The target was a DUF4251 domain-containing protein from Flammeovirga. Its binding site spanned a set of strands, including M62, M64, L77 and E88, the neighboring loops, and a helix bearing Y151.

The target sequence was: MRQFLRFNTLFYTSIILAMLAITHNVKAQEDFMINTGYVSTRTTLLNFNNGVSSRDLHPNSMIMLTIEGDKYRLAYLCIDELSDEAIEGSYEIVKTKSNGFKYEFDPVKIGDPKVNIFIPDGGNTWNIIVRYFDGRLINMSGVREITPEEYKILSTGKSPYTSK

The starting design, an 83-residue helical minibinder, was: MRRRRRRRFLAALLRGVPEEDREPLIRLGESPNGLFAAVQAIAAIRHGSLSENPREILRWTAEELRREGTNPAAVAIIERVLR

Backbone model:
Amino acid sequence: MRQFLRFNTLFYTSIILAMLAITHNVKAQEDFMINTGYVSTRTTLLNFNNGVSSRDLHPNSMIMLTIEGDKYRLAYLCIDELSDEAIEGSYEIVKTKSNGFKYEFDPVKIGDPKVNIFIPDGGNTWNIIVRYFDGRLINMSGVREITPEEYKILSTGKSPYTSK
Amino acid sequence: MRRRRRRRFLAALLRGVPEEDREPLIRLGESPNGLFAAVQAIAAIRHGSLSENPREILRWTAEELRREGTNPAAVAIIERVLR
Repeated sequence: MRQFLRFNTLFYTSIILAMLAITHNVKAQEDFMINTGYVSTRTTLLNFNNGVSSRDLHPNSMIMLTIEGDKYRLAYLCIDELSDEAIEGSYEIVKTKSNGFKYEFDPVKIGDPKVNIFIPDGGNTWNIIVRYFDGRLINMSGVREITPEEYKILSTGKSPYTSK
Repeated sequence: MRRRRRRRFLAALLRGVPEEDREPLIRLGESPNGLFAAVQAIAAIRHGSLSENPREILRWTAEELRREGTNPAAVAIIERVLR
């Protein structure tokens, strides 16, 4: 009788402790802001197939990073009225490695690109790199949260950044 | 920006958004001034919170839409998200 009641108490206590540990781990915040929009100040397309070529695209890309359970969605769209070549993507990705300033993601769908995110010391701008299987790479640099003023300008199709 | 690219981009984000909200948000995102506001509204619906910059963007967008009178369903969605 006593041993049976003690055994049940230890069992429930163990479950409660495991649930608390799971809850604390699930509530951990990411090192970078999510569920908001970002803008890049430079987007570069690189191709490493049969040599190296690079091409600057319009400096402004709209970028969205969202969480869906233990997965992420990276979506981006180049906002460029001056270029006939627009680049867009939307990929479900899983974080595989991180060390506080470098994040690696694998695609959920086979054939979709790998993604790296770099957050330099100081924290306010990022690089997002989309790496395709075919040797192409898109580097979105100077990534930061869009301001309402930048949004108003970008929504008219103009760049808030002047070419330097 | 081409509307077909915007529609594909927005459709990819609309998973988990109630069916009745999808077309108004697509129409918002296809409008000349509405792409980023549609993205912010979708994020708020899916994740339940917004920082102050997205909230200010959505307030301004709702004011513009009210003045236009063209997408009252999108205004209703934005107002719901901002509550």

All structures here were modeled, so every effect on binding is a prediction rather than a measurement.

The first step replaced R with M at position 5, in the binder's first helix, where arginine lay against the target's A86 and E88. The replacement was predicted to be neutral and was not kept. Methionine touched the target's L77 and A86 instead, perhaps trading one modest contact for another.

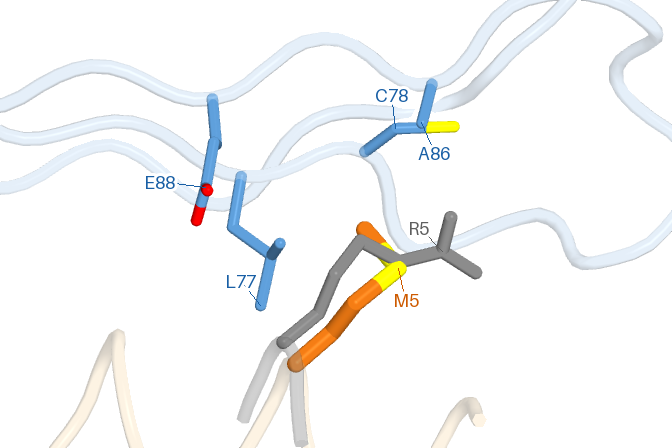
R to M at position 5 near target L77, A86 and E88, with the old side chain gray, the new one orange and target residues blue. Each close-up shows one of several predicted models, with close polar atoms joined by dashes; the description keeps to bonds found in a majority of the models.

Next came I to R at position 57, in the fourth helix, where isoleucine rested on the target's P148 and Y151. The variant scored below the starting design and was dropped. It had no reliable docked structure, probably because a long, charged side chain suited those two rings poorly.

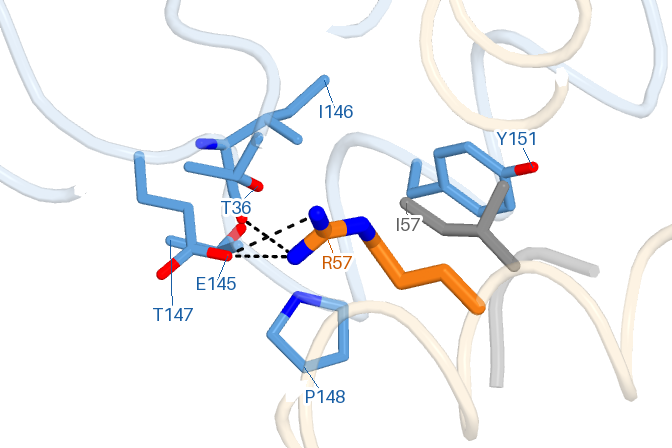
I to R at position 57, with target P148 and Y151.

In the third helix, H to W at position 47 removed a histidine that touched the target's T66 and hydrogen-bonded to its N35 and the backbone of I67. This was predicted to weaken binding. The binder's placement became uncertain; the larger tryptophan may have been unable to reproduce those bonds.

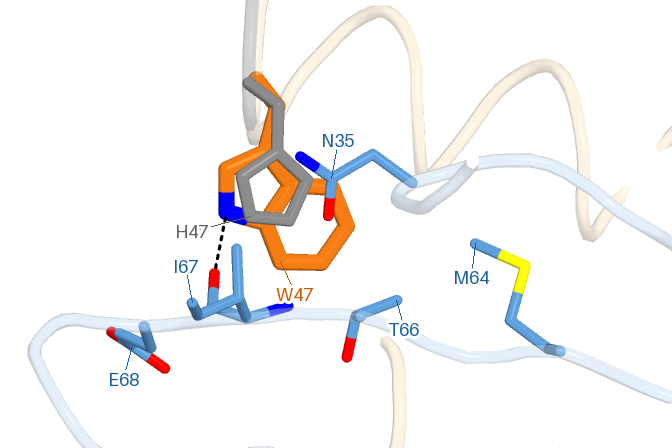
H to W at position 47, with target N35, T66 and I67.

The following step paired F to N at position 36 with A to V at position 43, both in the third helix. Phenylalanine had contacted the target's M62, I146 and Y151, and alanine its N35. The pair was predicted to be deleterious. No trustworthy complex emerged, and neither replacement could be blamed individually.

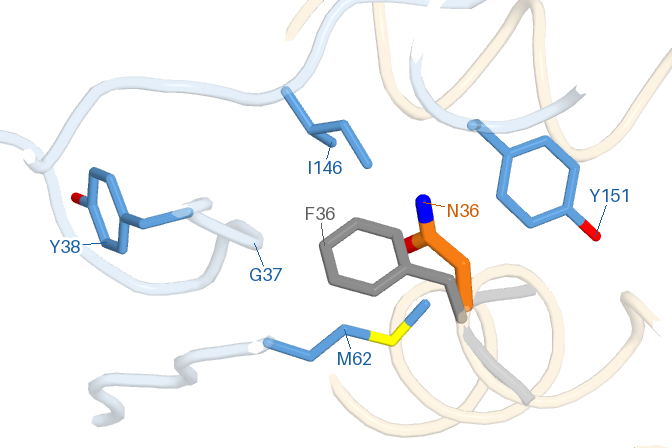
F to N at position 36, overlaid on the earlier pose, with target M62, I146 and Y151.

Three replacements then came together: R to K at position 8, F to Q at position 36, and T to F at position 61. Besides the phenylalanine's packing, these altered a salt bridge from arginine to the target's E88 and a hydrogen bond from threonine to its Y151. The variant scored below the start, without a dependable pose. Lysine preserved the charge, but the lost ring and hydroxyl could each have mattered.

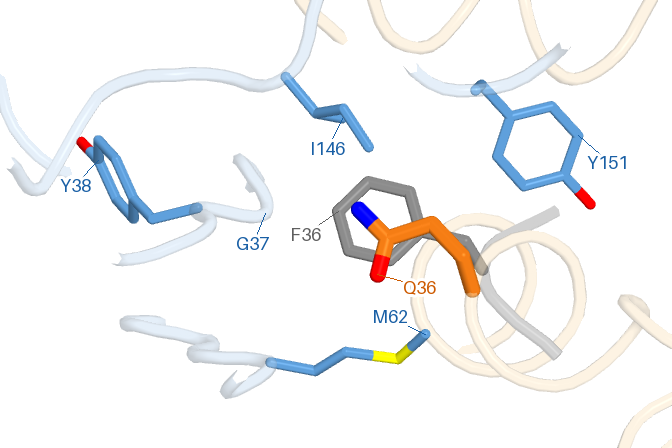
F to Q at position 36, with target M62, I146 and Y151.

Another step combined M to F at position 1, which had no consistent target contact, with R to E at position 8, the partner of the target's E88. Weaker binding was predicted, and the docking was unresolved. Facing one glutamate with another was a plausible cause, though it was not tested alone.

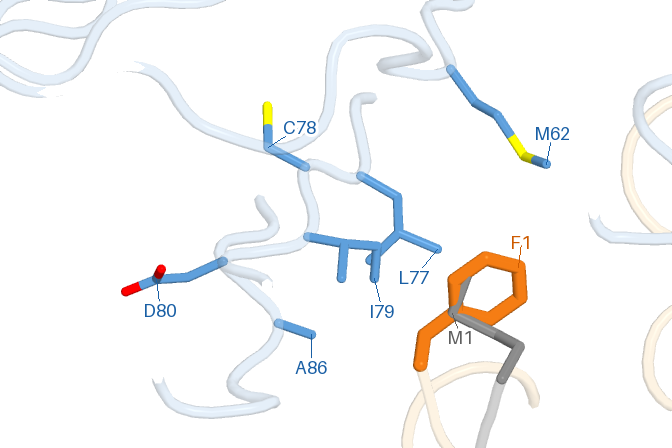
M to F at position 1, with target L77, I79 and D80.

R to I at position 46 was tried with S to D at position 51. The arginine formed a salt bridge with the target's E68, despite lying near its R73, and the loop serine hydrogen-bonded to its E145. Together they were predicted to be deleterious, leaving no credible pose. Losing a positive charge and adding a negative one probably suited these glutamates badly.

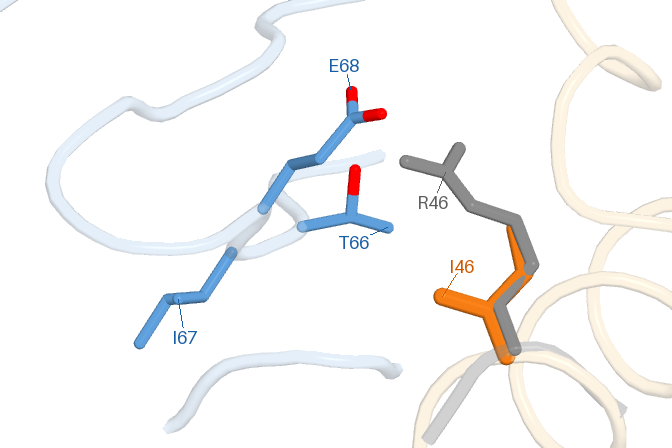
R to I at position 46, overlaid on the earlier pose, with target T66, I67 and E68.

Then came R to D at position 8, F to L at position 9, and P to I at position 32. Arginine had paired with the target's E88, phenylalanine had covered its A75, Y76 and L77, and proline had no stable contact. This variant scored below the start and could not be placed reliably. Charge repulsion and reduced packing were both possible explanations.

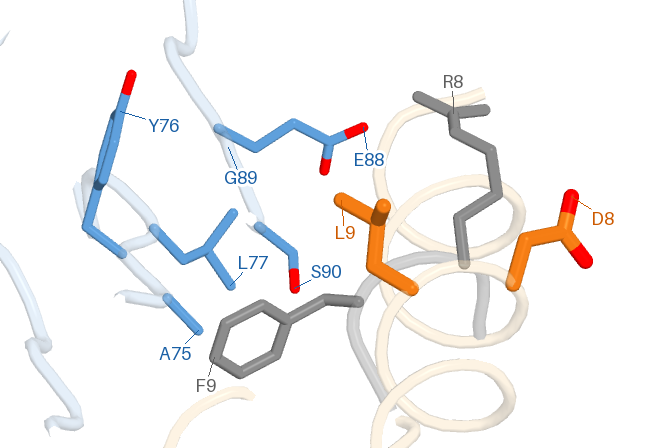
R to D at position 8 and F to L at position 9, overlaid on the earlier pose, with target A75, Y76, L77 and E88.

V to W at position 39 accompanied N to K at position 53. Valine had touched the target's M64, and asparagine its E145 and P148. The combination was predicted to weaken binding, and its orientation was uncertain. Tryptophan may have crowded the strands, though the lysine could also have contributed.

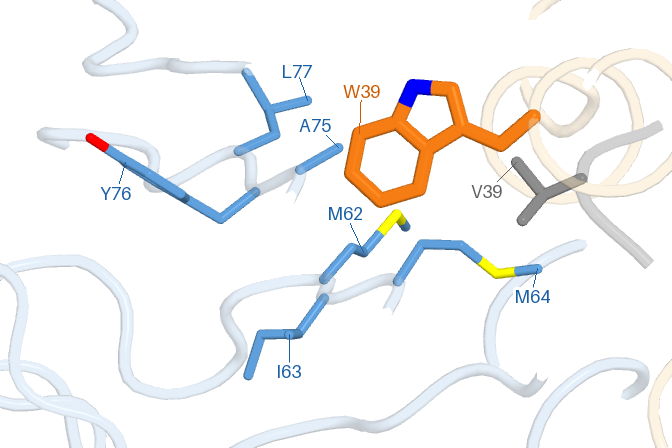
V to W at position 39, with target M62, M64 and L77.

Facing the target's helix, the next step made N to E at position 33 and W to F at position 60. Asparagine had touched the target's S155 and made a backbone hydrogen bond to Y151, while tryptophan lay on Y151 and K152. The design scored below the start. With no convincing complex, the effects of added charge and a smaller ring could not be separated.

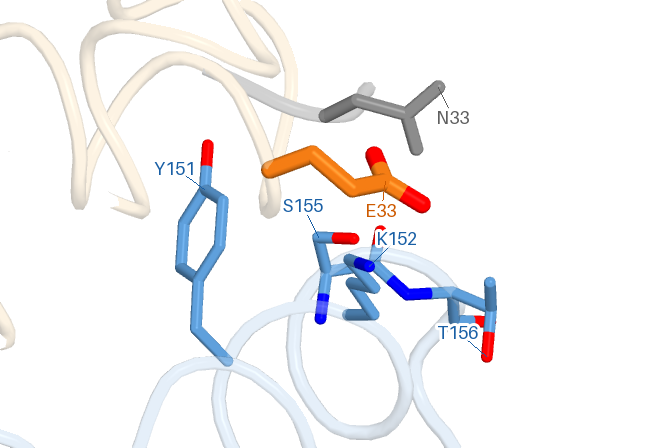
N to E at position 33, overlaid on the earlier pose, with target Y151, K152 and S155.

F to I at position 36 altered only the residue lying against the target's M62, I146 and Y151. It was predicted to be deleterious, again without a settled pose. Hydrophobicity alone was evidently insufficient in this background, and isoleucine's branched shape may have fitted poorly.

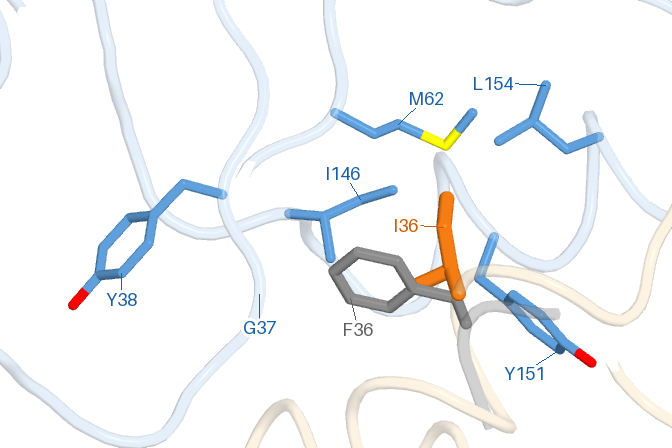
F to I at position 36, with target M62, I146 and Y151.

E to V at position 56 changed a fourth-helix residue touching the target's P148. It scored about level with the start, which remained the best design so far. Valine touched the same proline, suggesting that this contact needed no charge.

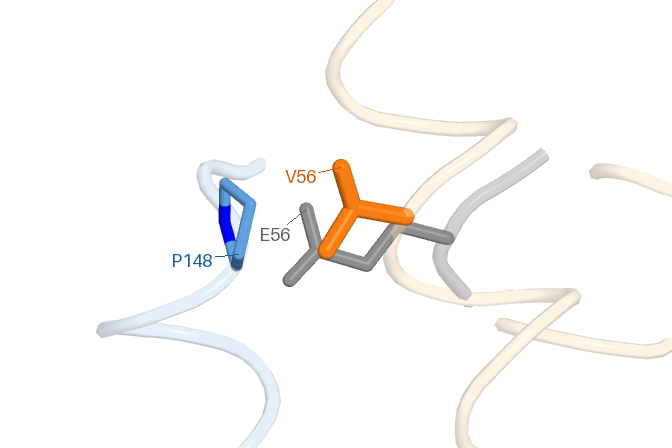
E to V at position 56, with target P148.

In the third helix, Q to F at position 40 was combined with A to Q at position 43. The original glutamine only grazed the target's N35, T36 and G37, and alanine touched N35. The pair was predicted to strengthen binding and became the best design so far. Phenylalanine reached the target's G37, M64 and I146, while the new glutamine hydrogen-bonded to N35 and also touched M64 and T66. Both probably filled underused space, although their shares were unknown.

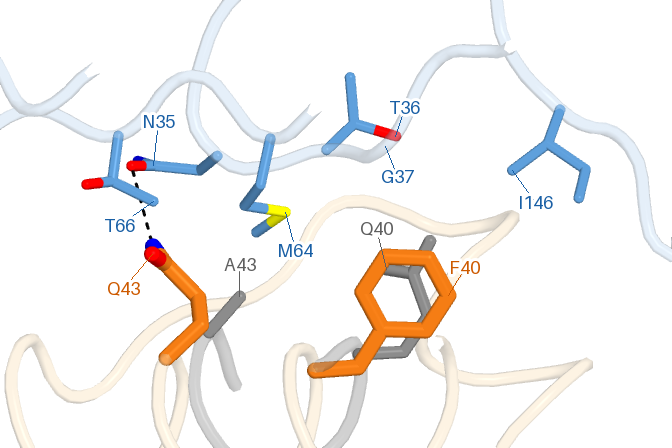
Q to F at position 40 and A to Q at position 43, with target N35, G37, M64, T66 and I146.

On that background came N to A at position 33 and F to Y at position 36. Asparagine had hydrogen-bonded to the target's Y151 and S155, and phenylalanine still met M62, I146 and Y151. The variant scored above the best design so far and was carried forward. Alanine retained the backbone bond to the target's Y151 and nestled against Y151, L154 and S155. Tyrosine added packing on the target's V39 and L154, plus hydrogen bonds to the backbone of Y38 and S61. Either closer fit might have explained the gain.

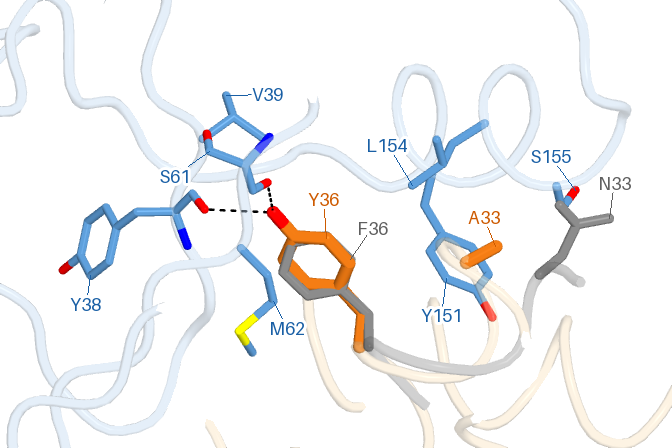
N to A at position 33 and F to Y at position 36, with target Y38, S61, Y151, L154 and S155.

A to K at position 33 then replaced the alanine beside the target's Y151, L154 and S155. Binding was predicted to weaken, so alanine stayed. Lysine kept the backbone bond but packed only against S155, and the binder's Y36 lost its bond to the target's S61. A long, charged side chain apparently disturbed the close fit.

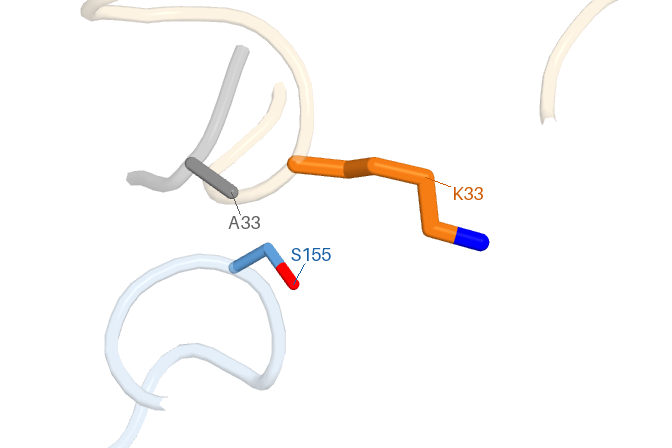
A to K at position 33, with the old binder overlaid on the new pose beside target S155.

The next step made A to Q at position 12, L to V at position 35, and P to Q at position 54. Alanine had no lasting contact, leucine touched the target's M62, and proline its T36. The set was predicted to be beneficial and was kept. The binder's Q12 hydrogen-bonded to the target's S90 and its Q54 to the target's T36, while valine only brushed M62. The new bonds may have outweighed contacts lost elsewhere, but no replacement was isolated.

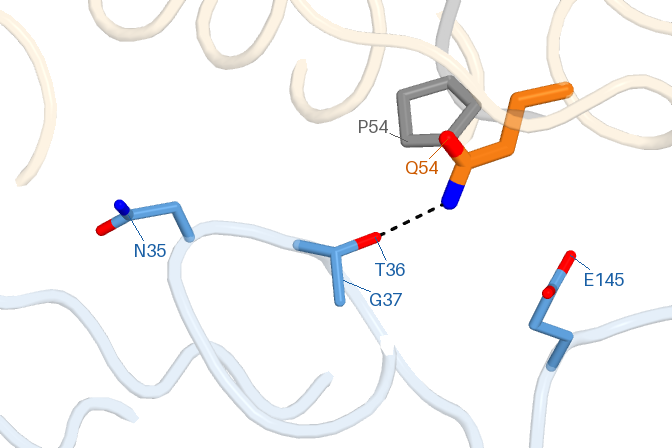
P to Q at position 54, with target T36 and E145.

Y to N at position 36 removed a ring that contacted the target's V39, M62, I146, Y151 and L154 and bonded to the S61 backbone. This variant scored above the best design so far and took its place. Asparagine touched only the target's M62 and Y151, and the binder's V35 settled onto M62. The contacts did not readily explain the gain. Asparagine had appeared here in a lower-scoring pair, so its effect may have depended on its neighbors, including the binder's new F40.

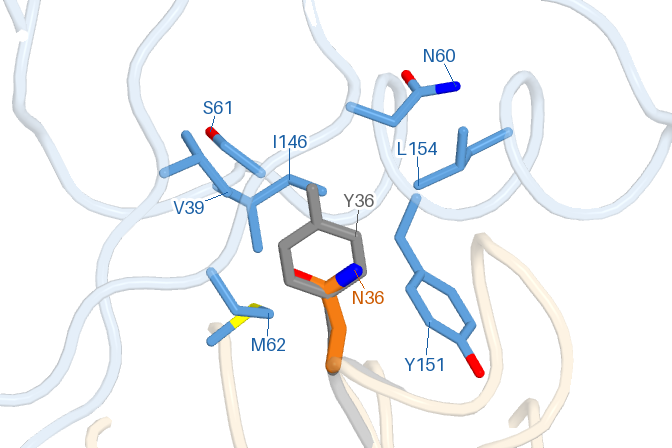
Y to N at position 36, with target M62, I146, Y151 and L154.

R to Y at position 8 was then paired with F to Y at position 40. Arginine had formed the salt bridge to the target's E88, and phenylalanine lay on its G37 and I146. The pair was predicted to be neutral and was not adopted. The binder's Y8 hardly reached E88, whereas Y40 preserved the ring's contacts, suggesting that the bridge was dispensable by this stage.

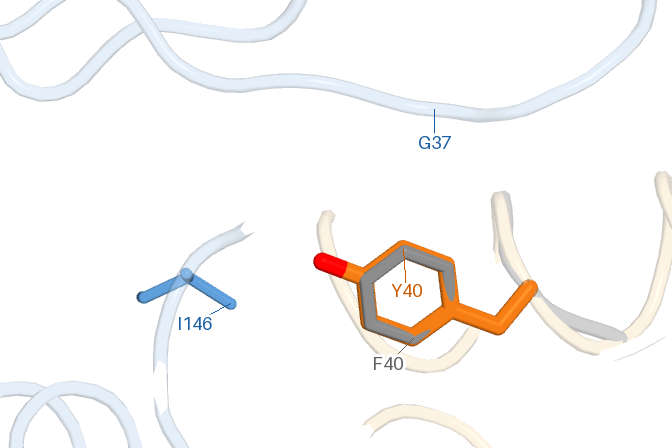
F to Y at position 40, with target G37 and I146.

The overall best design carried Q12, A33, V35, N36, F40, Q43 and Q54. It scored far above the start, with a confidently predicted interface.

Its sequence was: MRRRRRRRFLAQLLRGVPEEDREPLIRLGESPAGVNAAVFAIQAIRHGSLSENQREILRWTAEELRREGTNPAAVAIIERVLR

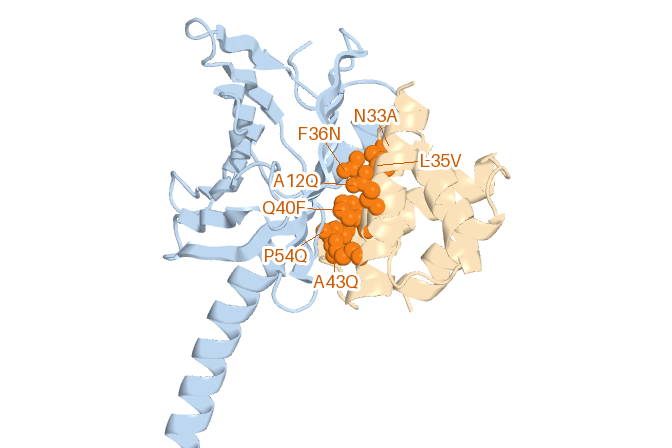
The final complex, with the target pale blue, the binder pale orange, and side chains differing from the start as orange spheres.

Overall, the predictions favored a nonpolar center bordered by polar contacts. Binder F9 and V39 covered the target's strands, an aromatic ring at position 40 met its G37 and I146, and binder I57 and W60 lay along its helix. That helix preferred a small alanine to lysine at binder position 33. Position 36 appeared to depend on context, with a compact asparagine favored once the surrounding interface had grown.

Around the center, the favored design used glutamines at positions 12, 43 and 54 to bond with the target's S90 and its loop around T36, and retained H47, S51 and T61 as polar partners. First-helix arginines faced the target's acidic residues, although positions 5 and 8, like 56, tolerated some change. The predictions argued against arginine at 57, tryptophan at 47, lysine at 33 and, in the starting background, isoleucine at 36. Less certainly, because those replacements came in groups, they also disfavored acidic side chains facing the target's E88 or E145.